Researcher: The target is the flagellar protein FliS from Actinomycetes: MSADPRARYLHQRVMTATPGQRVVMLYDRLALDLTRADDALADTVSDVYSAGQHVDHAMQIVAELAGSLRHERGGPADNLASIYYYLLGELTAVRGGATARLAGARDIVGTLRDAWSTAVTSTMAPAAAGAWVG

The starting nanobody, numbered sequentially, is: QVQLVESGGGLVQAGGSLRLSCAASGIIVRQVFMAWYRQDPGKQRALVARIYIADITKYDDSVKGRFTISRDNAKNTVHLQMNSLKPEDTAVYYCNADDFPLMAEYWGQGTQVTVSS

Co-folded model of the target and the binder:
């Protein structure tokens, strides 16, 4: 079976982006996963299996973001790691049936995406710190 | 240029209340992690309360149920409501901003809180 053209296009864009642009693109993909999960659950006949697959992919992205952080005790990376671990806990609960928590997870992802998008469009380099390059 | 300006400290009797404010410029308080730290003489600053994005909060155990951190996005300001104050709460309180997209951290000048018995 042919690969999804959208997935191939997104992969190519991620490989050529700056570090900050890659983080925003990962958040865009993460937000899309959670939108698809919400859509699958909102159907007249809720598609829990499809929603679960989308949430699983979202969790992989969050784990990747968390794993990319450089470990500096007490620094900005610790606080960001804390929100990623919180988000993983919420998505795990959604996967286990607590689907009402999906809205909160989407709010977190949206706010993170907005913050990174603002930073990327400013004159400052949002991912120039060592947290993402390693 | 980022600036954090604390206000609302002062002298208060035990059992009383104070409301600390931190007015921010050069950052958007909704898009960063904001916190209040305290510093006792001769000690390192210690976390009192933090507010993350989406109103997720964390408190030191000693202040849970008595202190509330909040954010006014329209005024770009963060507050610490301090109720049921004890003499042990006496310290210099600092506003902190964690600009996590830029991996930068900012501090205010501090405000003295003194709780008399």
């Amino acid at each position: 079976m042919s690969a999804d053209p959208r997935a191939r296009y997104l992969h190519q864009r991620v490989m050529t982006a700056t570090p900050g642009q890659r983080v925003v693109m990962l958040y865009d993909r993460l937000a899309l996963d959670l939108t698809r999960a919400d859509d699958a659950l909102a159907d007249t006949v809720s598609d829990v299996y499809s929603a679960g697959q989308h949430v699983d992919h979202a969790m992989q992205i969050v784990a990747e973001l968390a794993g990319s952080l450089r470990h500096e005790r007490g620094g900005p990376a610790d606080n960001l790691a804390s929100i990623y671990y919180y988000l993983l806990g919420e998505l795990t609960a959604v996967r286990g049936g607590a689907t009402a928590r999906l809205a909160g997870a989407r709010d977190i992802v949206g706010t993170l995406r907005d913050a990174w998008s603002t930073a990327v469009t400013s004159t400052m380099a949002p991912a120039a710190a060592g947290a993402w390059v390693g | 240029q980022v600036q954090l300006v604390e206000s609302g400290g002062g002298l208060v009797q035990a059992g009383g209340s104070l409301r600390l404010s931190c007015a921010a410029s050069g950052i958007i308080v909704r898009q960063v992690f904001m916190a209040w730290y305290r510093q006792d003489p001769g000690k390192q600053r210690a976390l009192v309360a933090r507010i993350y994005i989406a109103d997720i909060t964390k408190y030191d155990d000693s202040v849970k149920g008595r202190f509330t951190i909040s954010r006014d996005n329209a005024k770009n300001t963060v507050h610490l409501q301090m109720n049921s104050l004890k003499p042990e709460d006496t310290a210099v309180y600092y506003c902190n901003a964690d600009d996590f997209p830029l991996m930068a951290e900012y501090w205010g000048q501090g405000t003295q809180v003194t709780v008399s018995s």

Modeller: All structures and effects on binding here are computed, not measured, with each verdict resting on how a structure prediction model rates the interface.

Researcher: Binder I56 rests against target I83, Y86 and I108. What does I56->F do?

Modeller: It is expected to hurt, and the mutant has no reliable placement on FliS. A rigid ring may fit this hydrophobic patch poorly.

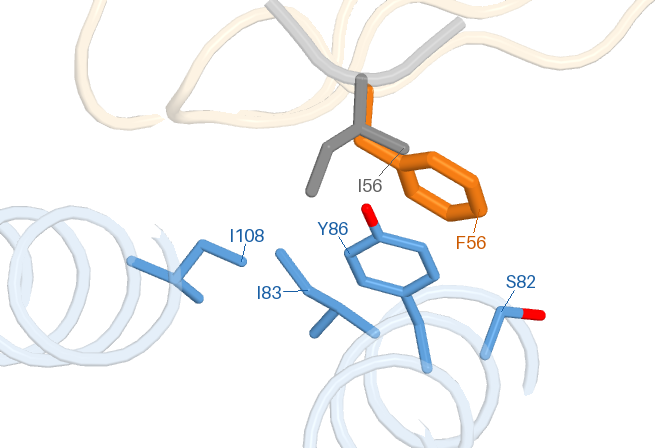
I56->F beside target S82, I83, Y86 and I108, with the old side chain gray, the new one orange and target residues blue. Dashes in these pictures mark polar contacts in a single prediction; only those that persist from model to model count as bonds in the text.

Researcher: In CDR3, M103 touches target P76, A129 and A131. What about M103->E?

Modeller: Computed binding goes up, making this the best design so far. Glutamate lies against target R73 instead, where opposite charges plausibly help, although no salt bridge is predicted.

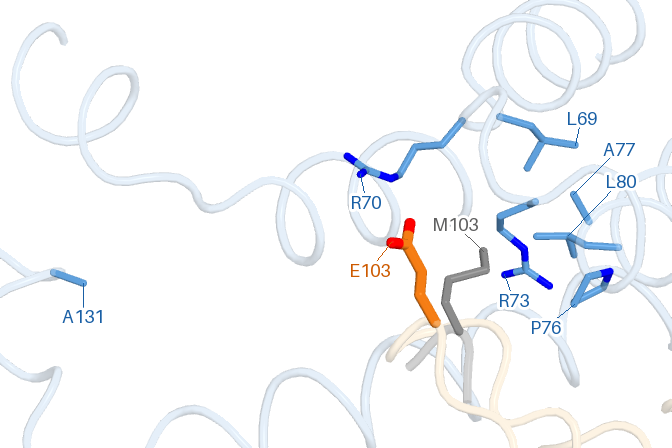
M103->E with nearby target residues, including R73, P76 and A131.

Researcher: With E103 in place, what about D55->N, at a CDR2 position lacking steady target contact?

Modeller: The mutant is superior by the score, so the edit is kept. Asparagine removes a negative charge but finds no partner either; contacts don't explain the gain.

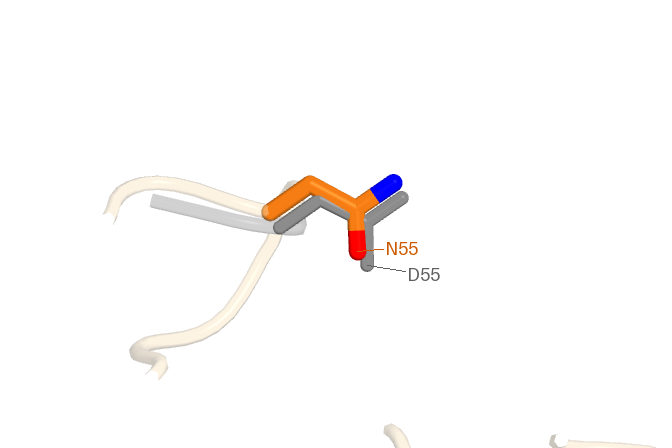
D55->N, with no target residue close enough to draw.

Researcher: Q31 in CDR1 touches target D114 and A115 and hydrogen-bonds to T118. How does Q31->L fare?

Modeller: It is predicted to improve binding and joins E103 and N55. Leucine meets the same residues without the hydrogen bond, suggesting that nonpolar packing suits this stretch of helix.

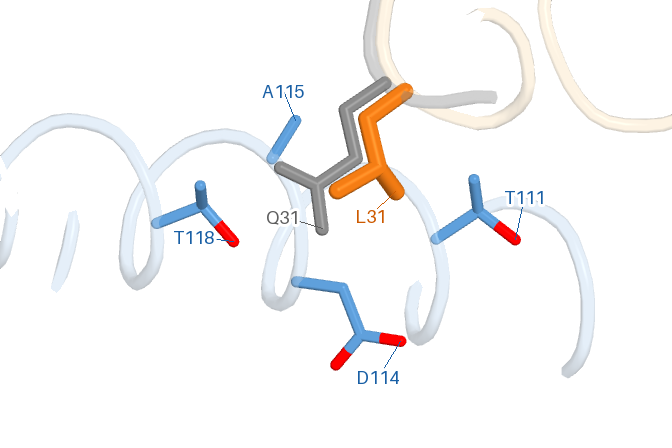
Q31->L beside target T111, D114, A115 and T118.

Researcher: And P101->L, where the binder's proline sits against target A115, W116 and A119?

Modeller: Computed binding drops sharply, so proline stays. No dependable pose emerges. Proline's compact ring probably both fits the helix surface and holds CDR3 in shape.

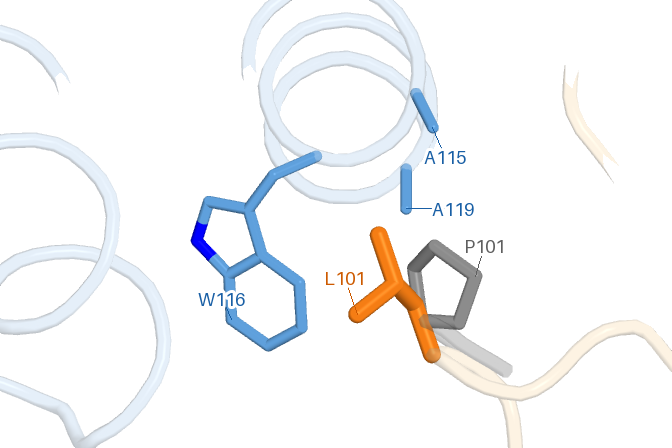
P101->L beside target A115, W116 and A119.

Researcher: Binder G26 has no lasting contact with FliS. What happens with G26->R?

Modeller: Predicted binding is essentially unchanged, and the edit is not kept. Arginine gains no steady contact, which may be why it matters little.

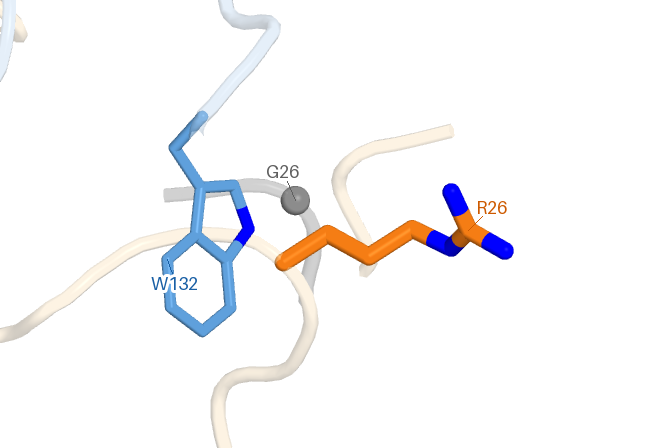
G26->R near target W132.

Researcher: Binder R50 lies against target N79 and hydrogen-bonds to it. What about R50->Y?

Modeller: That mutant is expected to be a much weaker binder. Its placement is uncertain, but a stiff ring may be unable to follow arginine's flexible reach toward N79.

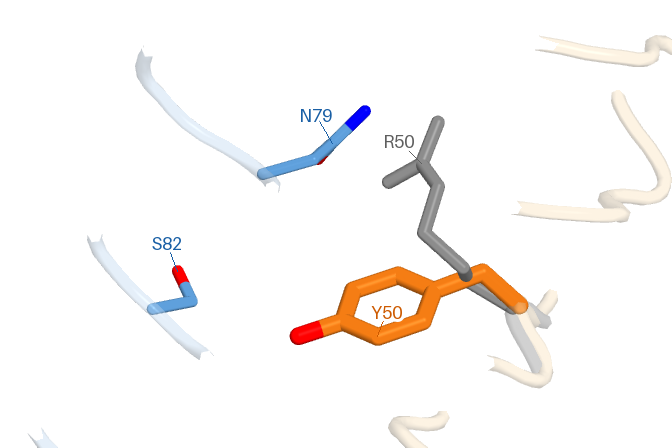
R50->Y laid onto the earlier design's pose, beside target N79 and S82.

Researcher: Back at binder I56, against target I83, Y86 and I108, what does I56->Y give?

Modeller: It is far inferior by the score, with no trustworthy pose. Together with the phenylalanine result, this suggests the patch has little room for an aromatic ring.

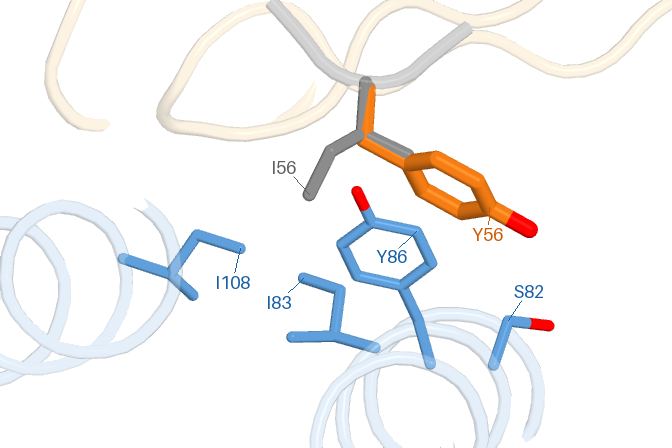
I56->Y beside target S82, I83, Y86 and I108.

Researcher: And G26->I, at the binder glycine without a steady partner?

Modeller: It is predicted to impair binding severely, and the binder's position becomes unclear. Contacts don't explain this. Since arginine is tolerated, isoleucine's branching near the backbone may strain the loop.

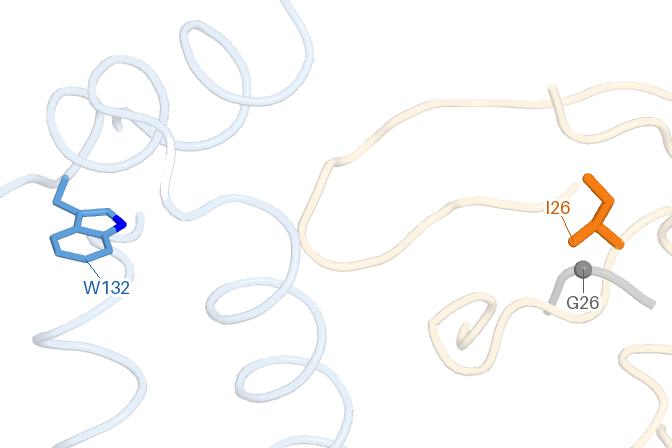
G26->I near target W132.

Researcher: Binder Y52 touches target N79 and I83, binder I56 covers the patch around target I108, and binder L102 meets target A119. What about Y52->F/I56->V/L102->F?

Modeller: Together they are expected to hurt greatly, leaving no convincing pose. The lost hydroxyl, the shorter side chain at 56 or the ring at 102 could be responsible; none is tested alone.

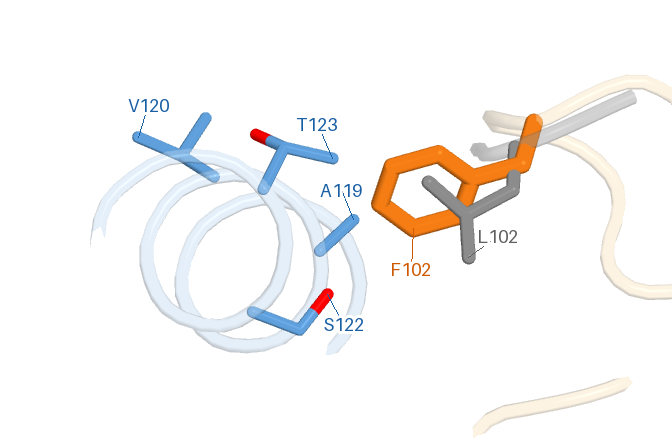
L102->F laid onto the earlier design's pose, beside target A119, V120, S122 and T123.

Researcher: Binder F33 nestles against target N79, L80 and I83. What does F33->Y do?

Modeller: Computed binding falls steeply, and the complex has no settled arrangement. Tyrosine adds only a hydroxyl, which may be crowded or buried without a partner on this largely nonpolar surface.

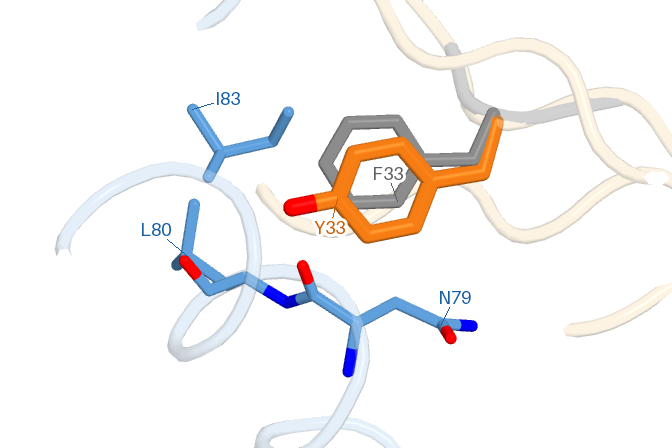
F33->Y laid onto the earlier design's pose, beside target N79, L80 and I83.

Researcher: Binder R30 forms a salt bridge with target D114, binder D98 hydrogen-bonds to target N79, and binder L102 touches target A119. How does R30->V/D98->H/L102->Y fare?

Modeller: It is expected to be a far weaker binder. The nanobody sits differently: V30 grazes target R22 and E64, H98 has no steady partner, and Y102 meets target R29 and L32. Losing polar anchors may unseat it, but the edits' effects can't be separated.

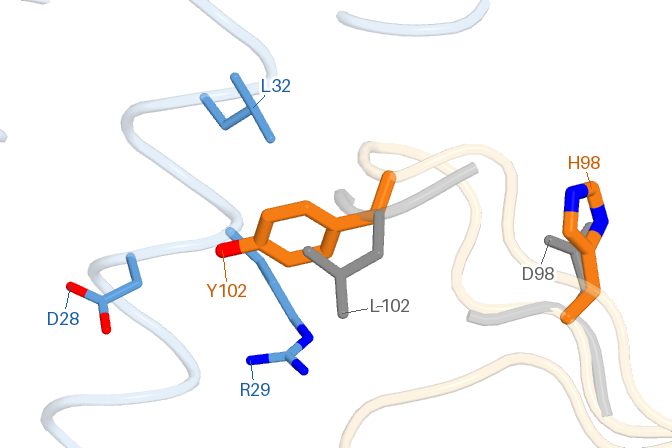
L102->Y and D98->H near target D28, R29 and L32, with the old binder laid onto the new pose.

Researcher: What about R30->Y alone, replacing the arginine that pairs with target D114?

Modeller: By the score, it is greatly inferior. Tyrosine only brushes target T111, and the salt bridge is gone, suggesting that this charge pair is an important anchor.

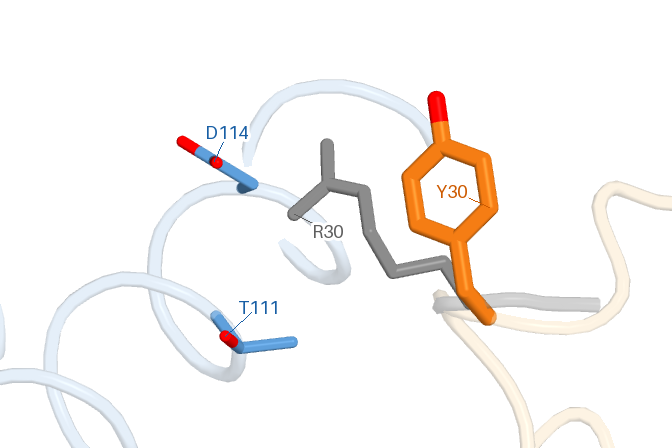
R30->Y beside target T111 and D114.

Researcher: And F33->V, at the binder ring touching target N79, L80 and I83?

Modeller: This edit is predicted to impair binding badly, with no credible placement. Valine is probably too small to fill the space. Given tyrosine's result, the site seems to need phenylalanine's size and nonpolar edge.

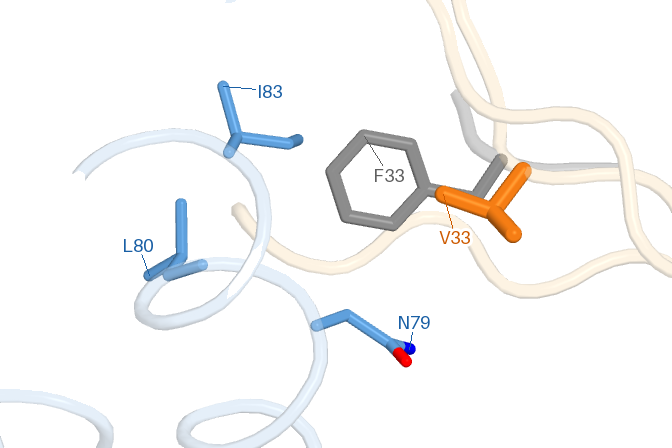
F33->V beside target N79, L80 and I83.

Researcher: The best design so far still carries L31, N55 and E103. Its N55 has no steady partner, its D98 hydrogen-bonds to target N79, and its L102 touches target A119. What about N55->D/D98->Q/L102->R?

Modeller: This mutant is expected to be a stronger binder, and all three edits stay. The restored D55 still has no partner, and R102 keeps the contact with target A119. Q98 retains the bond to target N79, touches P76 and hydrogen-bonds to the backbone of G74. Binder Y52 also takes over from R50 in hydrogen-bonding to N79. Glutamine's longer reach may help, though no edit can be credited alone.

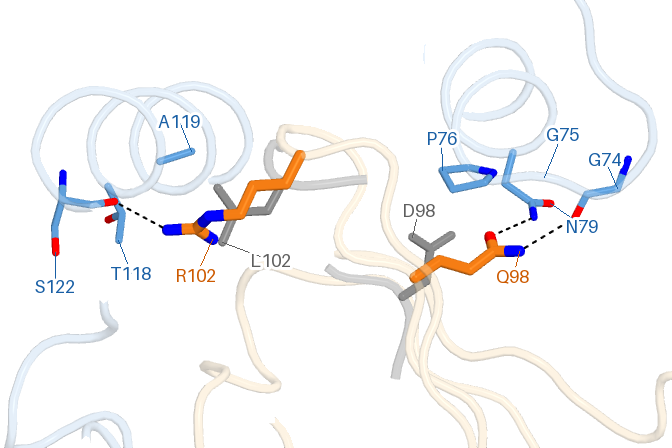
D98->Q and L102->R with target residues including G74, P76, N79 and A119.

Researcher: Which design is best overall?

Modeller: That last mutant, with predicted binding far better than at the start. It carries Q31->L/D98->Q/L102->R/M103->E: QVQLVESGGGLVQAGGSLRLSCAASGIIVRLVFMAWYRQDPGKQRALVARIYIADITKYDDSVKGRFTISRDNAKNTVHLQMNSLKPEDTAVYYCNAQDFPREAEYWGQGTQVTVSS

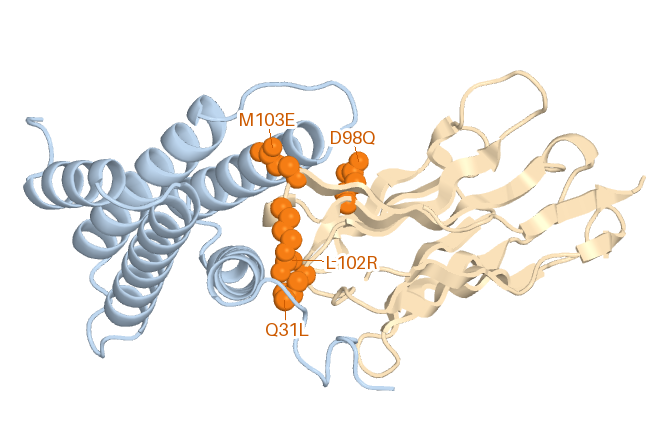
The final complex, with the target pale blue, the binder pale orange and side chains that differ from the start as orange spheres.

Researcher: What does this target want from a binder?

Modeller: The predictions favor a closely fitted nonpolar core on the FliS helices. Binder F33 covers target L80 and I83, binder I53, A54 and I56 surround target I108, and binder F100 and P101 span target L112, A115, W116 and A119. Leucine at binder position 31 extends that cover.

Around the core, they favor polar partners: binder R30 for target D114, and binder R50, Y52 and Q98 around target N79. Glutamate is preferred to methionine at binder position 103, although it has no steady contact in the final complex.

They disfavor aromatic rings at binder position 56, tyrosine at 30 or 50, tyrosine or valine at 33, leucine at 101, and isoleucine at 26, even though that last position makes no steady contact with FliS.